# Changing an antibody Fv against YdaF

The target is the bacterial ribosomal N-acetyltransferase YdaF: MPVPVLETPQLCLYPLVPEDAPAVQALFPQWGIVRFLSDVVPWPYPADGAQRFICDVVQPDVAAGRGWYWSIRHKRQPADLIGVISLHDREDENRGFWIAPPWQRQGLATQACACVTAFWFEVLQKPRLRVYKAIDNVASVKISEHSGMRQIGMTDKRYVSGVLPTQVWEITREEWMQLH

The starting Fv, numbered sequentially along each chain, is: VH: QVQLQQSDAELVKPGASVKISCKASGYTLSFYPMHWVKQKPEQGLEWIGYISFYNGNAKYNEKFKGKATLTADKSSSTAYMQLNSLTSEDSAVYFCKMRRRHYWGQGTTLTVSS VL: DIVMTQSQKFMSTSLGNRVSVTCKASQNIKKGVAWFQQKPGQSPKTLIYSASKRQSGVPDRFTGSGSGTDFTLTINNVQSEDLAEYFCQQYYSDRLTFGGGTKLEIK

Computed backbone of the complex, before any changes:
Amino acid sequence: MPVPVLETPQLCLYPLVPEDAPAVQALFPQWGIVRFLSDVVPWPYPADGAQRFICDVVQPDVAAGRGWYWSIRHKRQPADLIGVISLHDREDENRGFWIAPPWQRQGLATQACACVTAFWFEVLQKPRLRVYKAIDNVASVKISEHSGMRQIGMTDKRYVSGVLPTQVWEITREEWMQLH
Amino acid sequence: QVQLQQSDAELVKPGASVKISCKASGYTLSFYPMHWVKQKPEQGLEWIGYISFYNGNAKYNEKFKGKATLTADKSSSTAYMQLNSLTSEDSAVYFCKMRRRHYWGQGTTLTVSS
Amino acid sequence: DIVMTQSQKFMSTSLGNRVSVTCKASQNIKKGVAWFQQKPGQSPKTLIYSASKRQSGVPDRFTGSGSGTDFTLTINNVQSEDLAEYFCQQYYSDRLTFGGGTKLEIK
Repeated sequence: MPVPVLETPQLCLYPLVPEDAPAVQALFPQWGIVRFLSDVVPWPYPADGAQRFICDVVQPDVAAGRGWYWSIRHKRQPADLIGVISLHDREDENRGFWIAPPWQRQGLATQACACVTAFWFEVLQKPRLRVYKAIDNVASVKISEHSGMRQIGMTDKRYVSGVLPTQVWEITREEWMQLH
Repeated sequence: QVQLQQSDAELVKPGASVKISCKASGYTLSFYPMHWVKQKPEQGLEWIGYISFYNGNAKYNEKFKGKATLTADKSSSTAYMQLNSLTSEDSAVYFCKMRRRHYWGQGTTLTVSS
Repeated sequence: DIVMTQSQKFMSTSLGNRVSVTCKASQNIKKGVAWFQQKPGQSPKTLIYSASKRQSGVPDRFTGSGSGTDFTLTINNVQSEDLAEYFCQQYYSDRLTFGGGTKLEIK
């Protein structure tokens, strides 16, 4: 199934495509973005890292119906990619995102997360959404708290910055639907 | 703002079929399922089913299987409900409804009369 | 199926009064209830969703409360334009079900 264009009050979410690789390559390899991402992200980031990611991970996931990936764009300047948000049809870690530092702390991640979560539950009709959040990633933890998710456990996870204590957050479709 | 615009009232004979449309305005909501609801005068509301614009799948209330057929056209953001083998019991007002943001269409009155 | 029961079919009140319309679900639906208003010959208008959240454009005098199985729509300072039928609706499941309605009249 194709990845649809989505909107929020301030954002457009466009399907992530290979033509986005230069913009991702320019923005993504910043410590402030990657330090709380999984250690599967190579660091130092390769010069072709974004191209390889989109061509070798994103495109196969989309083709198989296992993943949905969007470029995040502000409506004031929609030509400019400012981040990526994704959904993953698997047991855990169903949603991930990053936003470039100049655009952080403006409520944009909250809008994007709410938007794709509505797609996950209402359109894809998935039974639950789980995310892993390092305890020290306070902004990301707050998004989970304010979206009605429950903390269901703790684990250690390997991030680019090392092994960190990590909260597991979950919301079921029934829990989400009754809140919206 | 989402708006759900339904087709005009229909007056039809028993045994005929009718197709009622519901167009969703508000681009970002055109992927969400569209529900259909029947209301007879001075009676309650009955859920007929929903249709997904995303994958074309429908889910029906068992009571309406064989009576109603739900389809959608993603390119026009329009959902359709076809009602077959009409009888006087099918005379009602039919609403489309989005569960997302809880919007209602204006209703389409169907009168089945000889 | 989740059965939604509005035990009072009619309620009568005076302008300016406070009135409460009740709705009971046959199972725990958490906050998965909406309330809508319908005037004769008109389309439904959603007032409340998620038990207590007011839809955009709905006056503050409409409030919703409850969780689980027991839900209440409260209309404070009843106005003449509030003469209508009020329905609860569960959307906890994909199979929507509706209360039988409560008609509000003014003496």

All structures and binding outcomes here are computed predictions, with no affinity measurements behind them.

## Light Y92L

Light Y92L, in CDR-L3, is predicted to be beneficial. The tyrosine rests against E174 in the target's C-terminal helix, while leucine reaches both E174 and Q178, a turn further along. Light K30 also gains a salt bridge to target E174, and heavy T28 meets target L6. The smaller, branched side chain may fit the helix surface better and leave room for the lysine. This variant becomes the parent sequence.

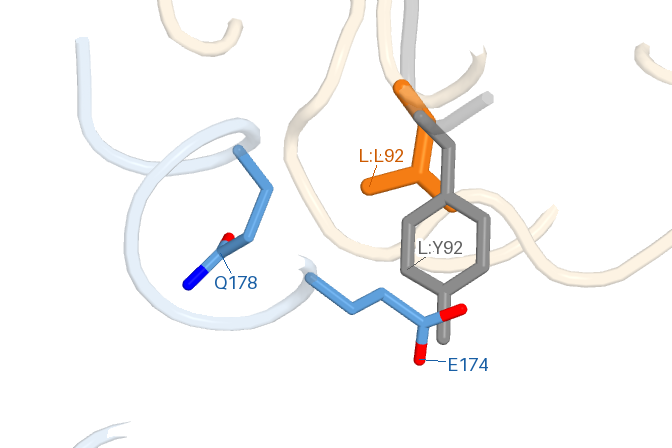
Light Y92L is shown beside target E174 and Q178, with the old side chain gray, the new one orange and target residues blue. The close-ups each come from a single predicted structure, whose polar contacts are dashed; the text follows the consensus of the predictions, so the two can differ.

## Heavy Y54A

In CDR-H2, heavy Y54A is predicted to be deleterious. The tyrosine lies among the hydrophobic target residues M1, F119, V123 and L124, and hydrogen-bonds to W68. Alanine retains only M1, so lost burial and the missing hydrogen bond are likely costs. The parent sequence keeps its tyrosine.

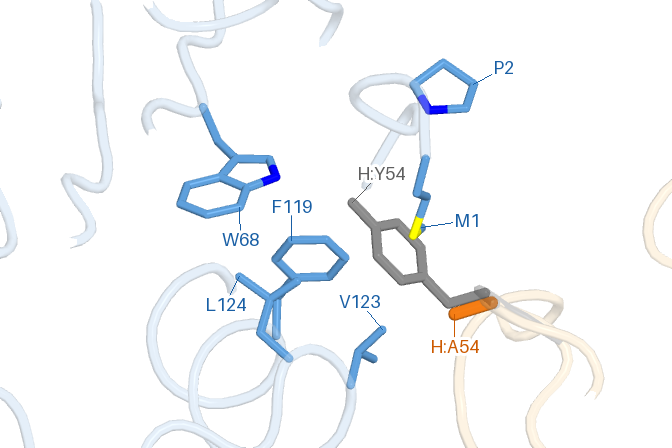
Heavy Y54A is shown with target M1, P2, W68, F119, V123 and L124.

## Light Y49F

The framework change light Y49F is predicted to be neutral. Either ring sits against H180, the target's last residue, which suggests that the hydroxyl adds little. The change is not kept.

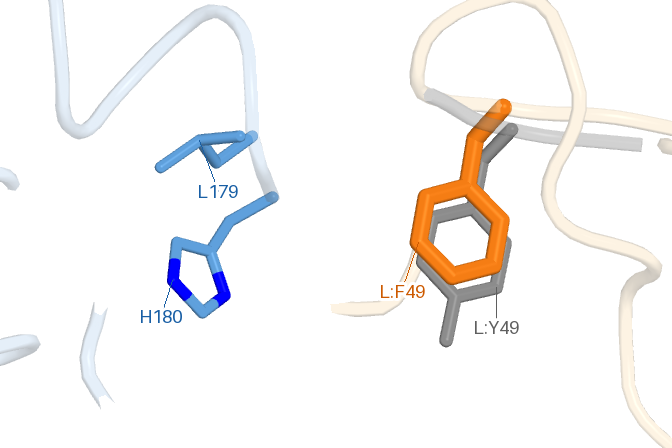
Light Y49F appears next to target L179 and H180.

## Light Y91N

A neutral effect is predicted for light Y91N, in CDR-L3. Tyrosine leans on target H180, whereas asparagine hydrogen-bonds to its backbone. The polar contact may offset the loss of the ring, and the parent sequence stays as it is.

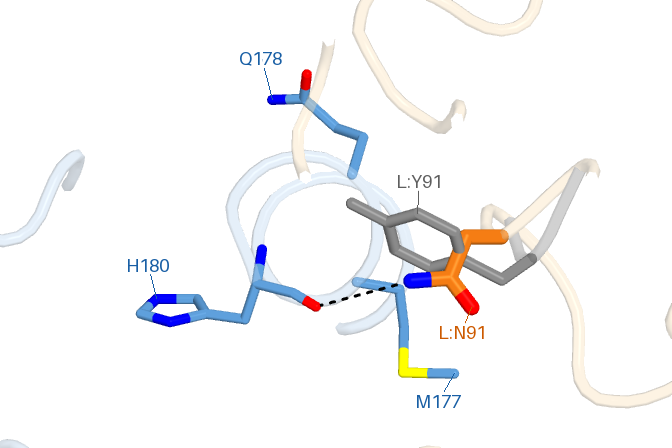
Light Y91N is drawn with target M177, Q178 and H180.

## Heavy Y32P

Heavy Y32P, in CDR-H1, is predicted to be deleterious. The tyrosine covers E122 and V123 on a target helix, but proline only grazes E122. Heavy P33 and R100 pick up contacts on the target, while light Y49 and S50 lose contacts with its C-terminus. Proline may be too short here, and its rigid backbone could also disturb the loop. The variant is set aside.

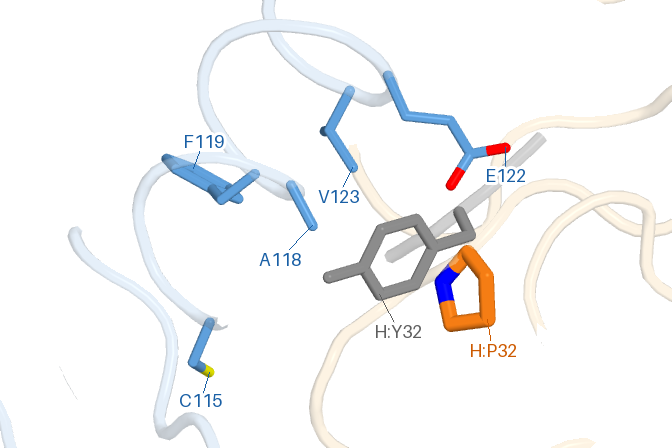
Heavy Y32P faces target C115, A118, F119, E122 and V123.

## Heavy Y32F

At the same position, heavy Y32F is predicted to be neutral. Phenylalanine preserves the contacts with target E122 and V123 and extends to A118 and F119. The hydroxyl appears dispensable, but the wider coverage brings no predicted gain, and the tyrosine stays.

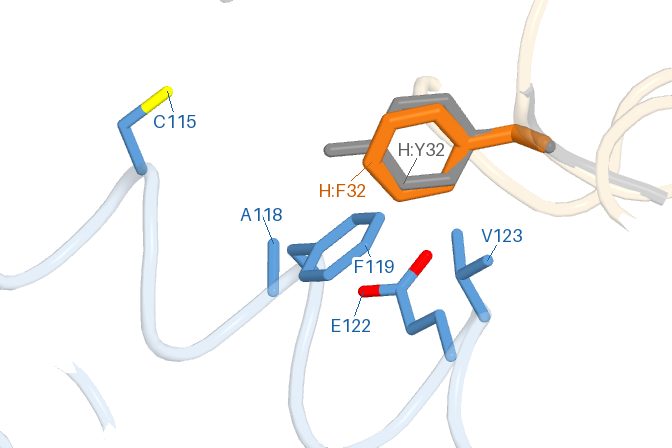
Heavy Y32F is shown against target C115, A118, F119, E122 and V123.

## Heavy Y54L

The prediction for heavy Y54L is strongly deleterious. Leucine keeps target F119 and V123 and adds P4, but gives up M1, L124 and the hydrogen bond to W68. CDR-H1 contacts also rearrange: heavy T28 leaves target L6 and E7, and heavy F31 trades P4 for L6 and C115. Hydrophobicity alone seems insufficient to seat this position as tyrosine does. The change is dropped.

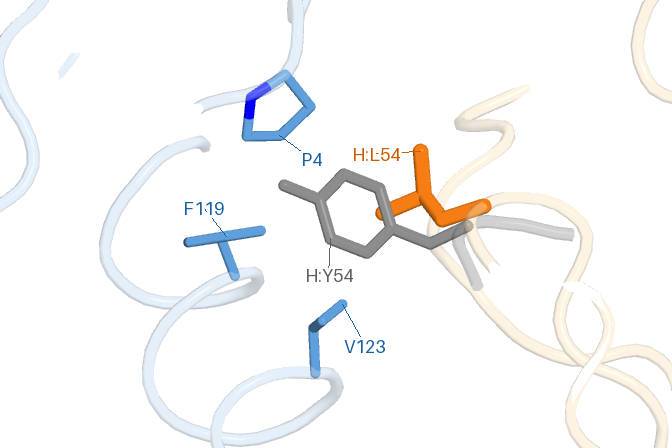
Heavy Y54L is drawn near target P4, F119 and V123, with the old binder overlaid on the new pose.

## Heavy Y54R

Heavy Y54R is predicted to be strongly deleterious. Arginine reaches target M1, V123 and L124, but loses F119 and the bond to W68, and heavy T28 parts from target E7. Placing a charge among nonpolar residues is probably costly. The contacts do not fully explain why arginine and leucine both fare worse than the much smaller alanine. Tyrosine remains in place.

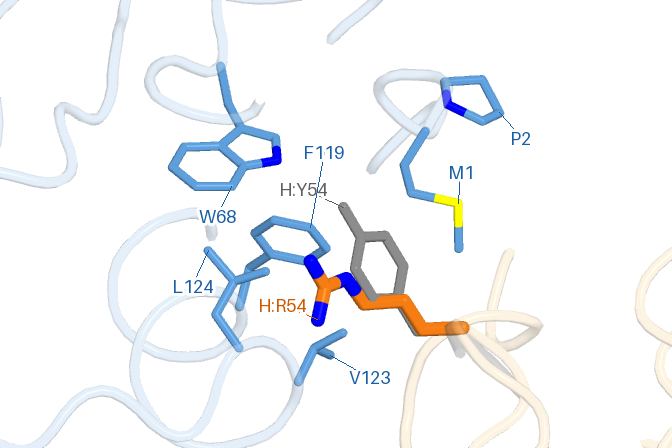
Heavy Y54R is shown among target M1, P2, W68, F119, V123 and L124.

## Heavy Y27L

For heavy Y27L, in CDR-H1, the predicted effect is neutral. Tyrosine rests on E7 in the target's N-terminal stretch, which leucine only brushes. Meanwhile, heavy Y54 gains contact with target P2, and heavy R99 bonds to the backbone of target H180. Either the ring matters little or these gains compensate. The parent sequence is unchanged.

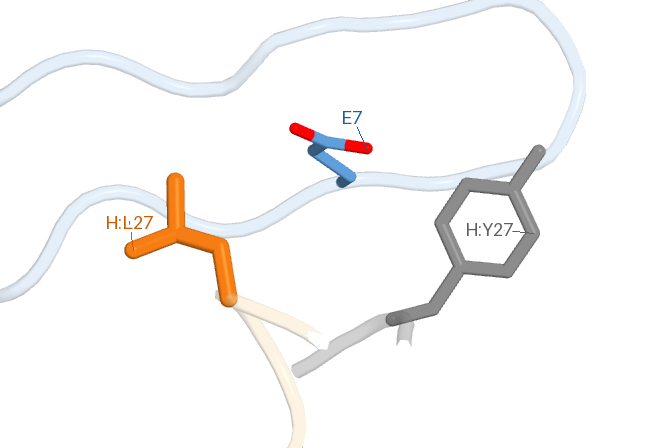
Heavy Y27L appears beside target E7, with the old binder superimposed on the new pose.

## Heavy R100Y

Heavy R100Y, in CDR-H3, is predicted to be beneficial. Arginine contacts target E122 and forms a salt bridge with it. Tyrosine gives up the bridge but lies against A118, E122 and W176, spanning two target helices. Heavy P33 now meets E122 too, and light Y91 gains contact and a backbone hydrogen bond with target Q178, although light S50 loses its bond to L179.

Because heavy R99 already pairs with E122, an aromatic ring on the nearby nonpolar surface may be worth more than another positive charge. This variant, which also carries light Y92L, becomes the parent sequence.

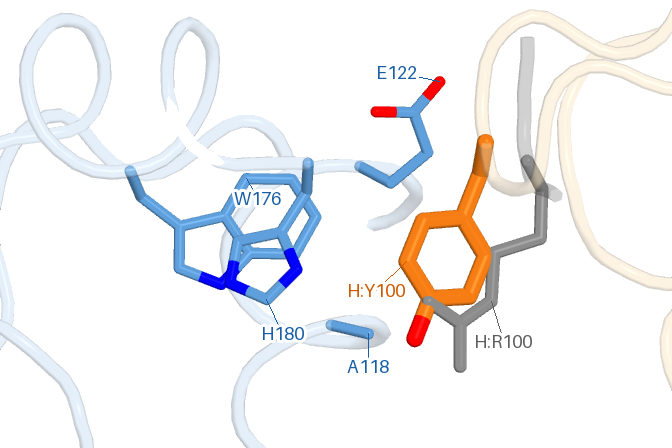
Heavy R100Y is shown with target A118, E122, W176 and H180.

## Light Y49I

Light Y49I is predicted to be neutral. Isoleucine takes over the ring's contact with target H180, while light K53 loses its hydrogen bond to the backbone of target L179. Together with the phenylalanine variant, this suggests that nonpolar bulk suffices here. The change is not carried forward.

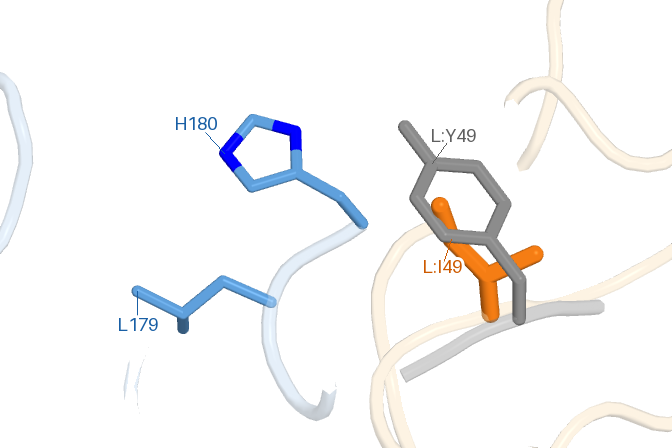
Light Y49I sits beside target L179 and H180.

## Light S50T

In CDR-L2, light S50T comes out neutral in the prediction. Serine hydrogen-bonds to the backbone of target Q178 and touches L179. Threonine does the same and also bonds to the L179 backbone, but light K53 loses its own bond there. The exchange may simply balance out, and serine is retained.

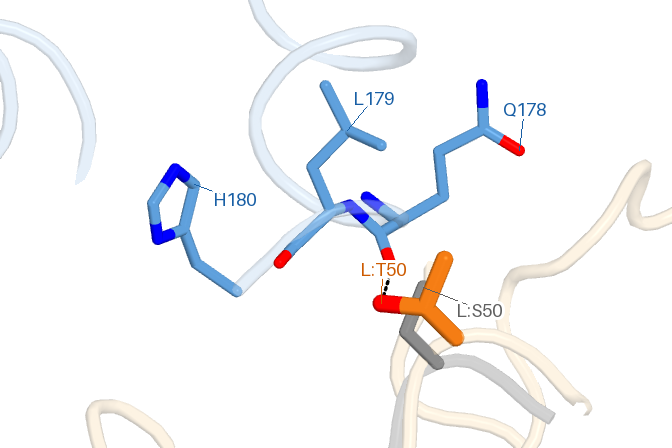
Light S50T is drawn with target Q178, L179 and H180.

## Heavy Y54F

Removing a hydroxyl with heavy Y54F is predicted to be deleterious. Phenylalanine still contacts target M1, F119, V123 and L124, and only the hydrogen bond to W68 disappears. This is the cleanest evidence that the bond matters, and alanine, leucine and arginine all lack it too. The parent sequence keeps heavy Y54.

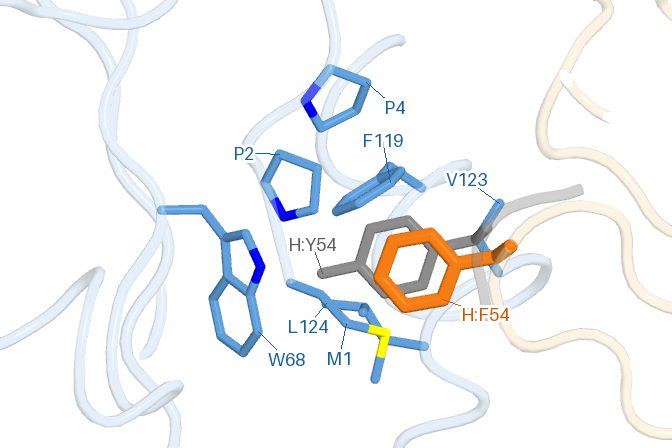
Heavy Y54F is shown with target M1, P2, P4, W68, F119, V123 and L124.

## Light K30R

Light K30R, in CDR-L1, is predicted to be neutral. Both side chains form a salt bridge with target E174 and touch Q178, and arginine also lies along E174. Either positive residue appears to serve, so the lysine stays.

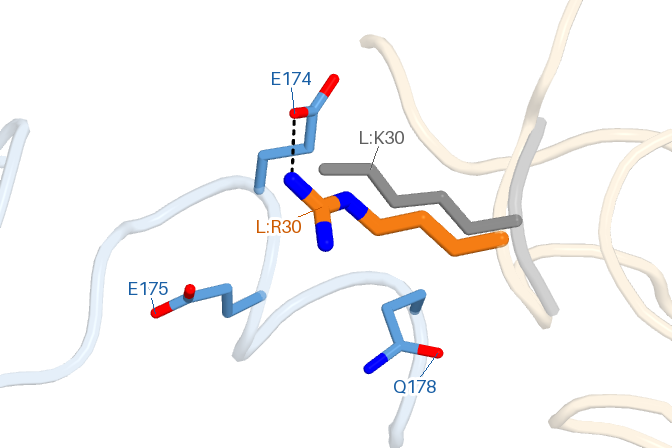
Light K30R appears near target E174, E175 and Q178.

## Heavy Y32M

The prediction is neutral for heavy Y32M. Methionine holds on to target A118 and E122 but not V123, and light K53 loses its bond to target L179. Set beside the proline and phenylalanine variants, this suggests a need for a sizeable, largely nonpolar side chain that does not have to be aromatic. The change is not adopted.

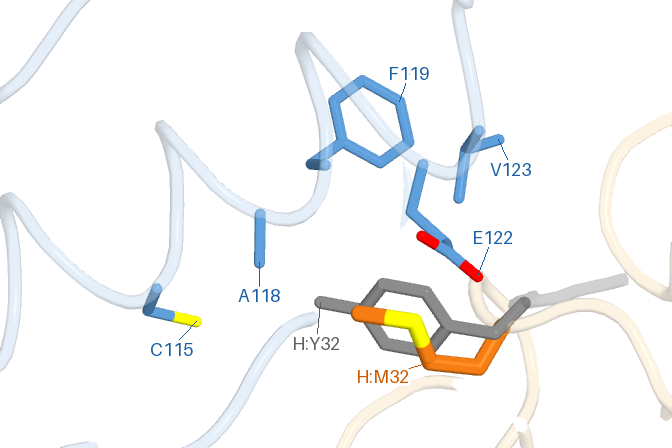
Heavy Y32M is drawn against target C115, A118, F119, E122 and V123.

## Light K31Y

Light K31Y, in CDR-L1, has a neutral predicted effect. This position hydrogen-bonds to target Q178 through its own backbone, so the bond survives the substitution. The ring adds contact with Q178 without evident advantage, and the parent sequence stands.

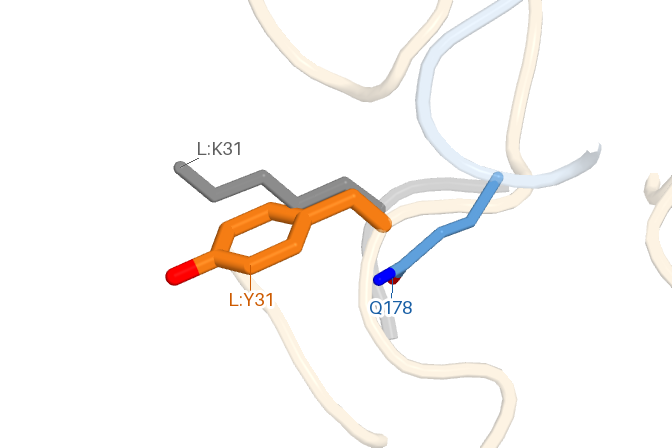
Light K31Y is shown next to target Q178.

## Heavy R99N

In CDR-H3, heavy R99N is predicted to be deleterious. Arginine touches target E122 and M177, forming a salt bridge with the former and a hydrogen bond to the backbone of the latter. Asparagine makes no persistent target contact. Neighbors are affected too: heavy P33 leaves E122, heavy Y100 leaves W176, and light Y91 switches its hydrogen bond from Q178 to H180. Arginine's reach and charge probably both help link the two helices, though this variant cannot separate them. The change is discarded.

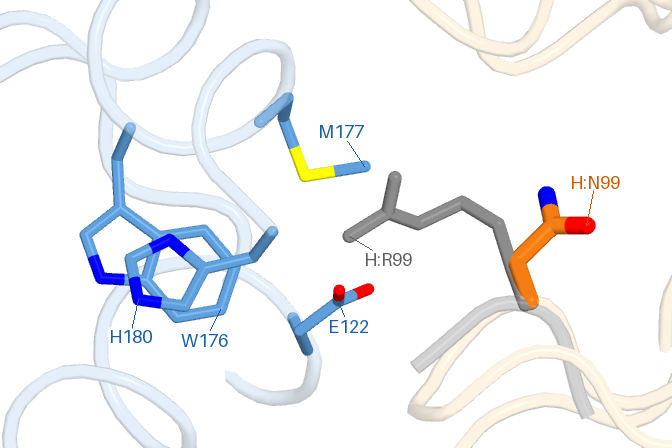
Heavy R99N is shown with target E122, W176, M177 and H180.

## The final design

The best design carries light Y92L and heavy R100Y. It is predicted to bind far better than the starting Fv, and its interface is modelled with confidence.

Its sequence is: VH: QVQLQQSDAELVKPGASVKISCKASGYTLSFYPMHWVKQKPEQGLEWIGYISFYNGNAKYNEKFKGKATLTADKSSSTAYMQLNSLTSEDSAVYFCKMRYRHYWGQGTTLTVSS VL: DIVMTQSQKFMSTSLGNRVSVTCKASQNIKKGVAWFQQKPGQSPKTLIYSASKRQSGVPDRFTGSGSGTDFTLTINNVQSEDLAEYFCQQYLSDRLTFGGGTKLEIK

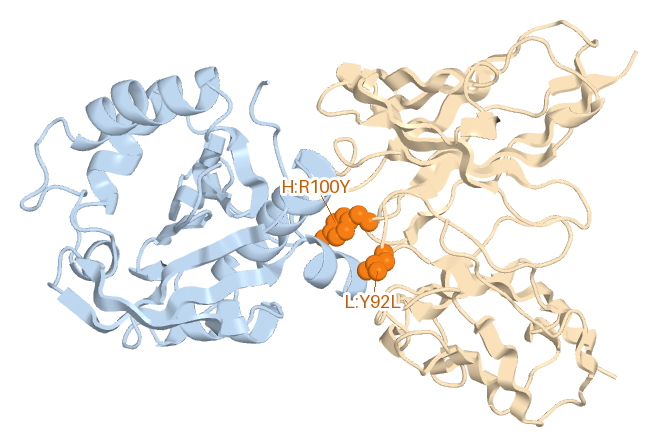
The whole final complex is shown with the target pale blue, the binder pale orange and the side chains that differ from the start as orange spheres.

## What YdaF wants from a binder

The predictions favor a heavy chain anchored on the target helix that bears A118 to L124. Heavy 54 is best as tyrosine, with its ring among target M1, F119, V123 and L124 and its hydroxyl available to W68. Heavy 99 favors arginine, reaching target E122 and M177, while heavy 100 favors tyrosine over A118 and W176. Heavy 32 accepts tyrosine, phenylalanine or methionine.

Along the target's C-terminal helix, the predictions favor leucine at light 92, with either lysine or arginine at light 30 to pair with E174. The contacts around target Q178 to H180 look more forgiving: light 49 takes a ring or isoleucine, light 50 either small hydroxyl side chain, and light 31 and 91 tolerate the substitutions tried.

The changes to avoid, by these predictions, are proline at heavy 32, asparagine at heavy 99, and every replacement tried at heavy 54, especially leucine and arginine.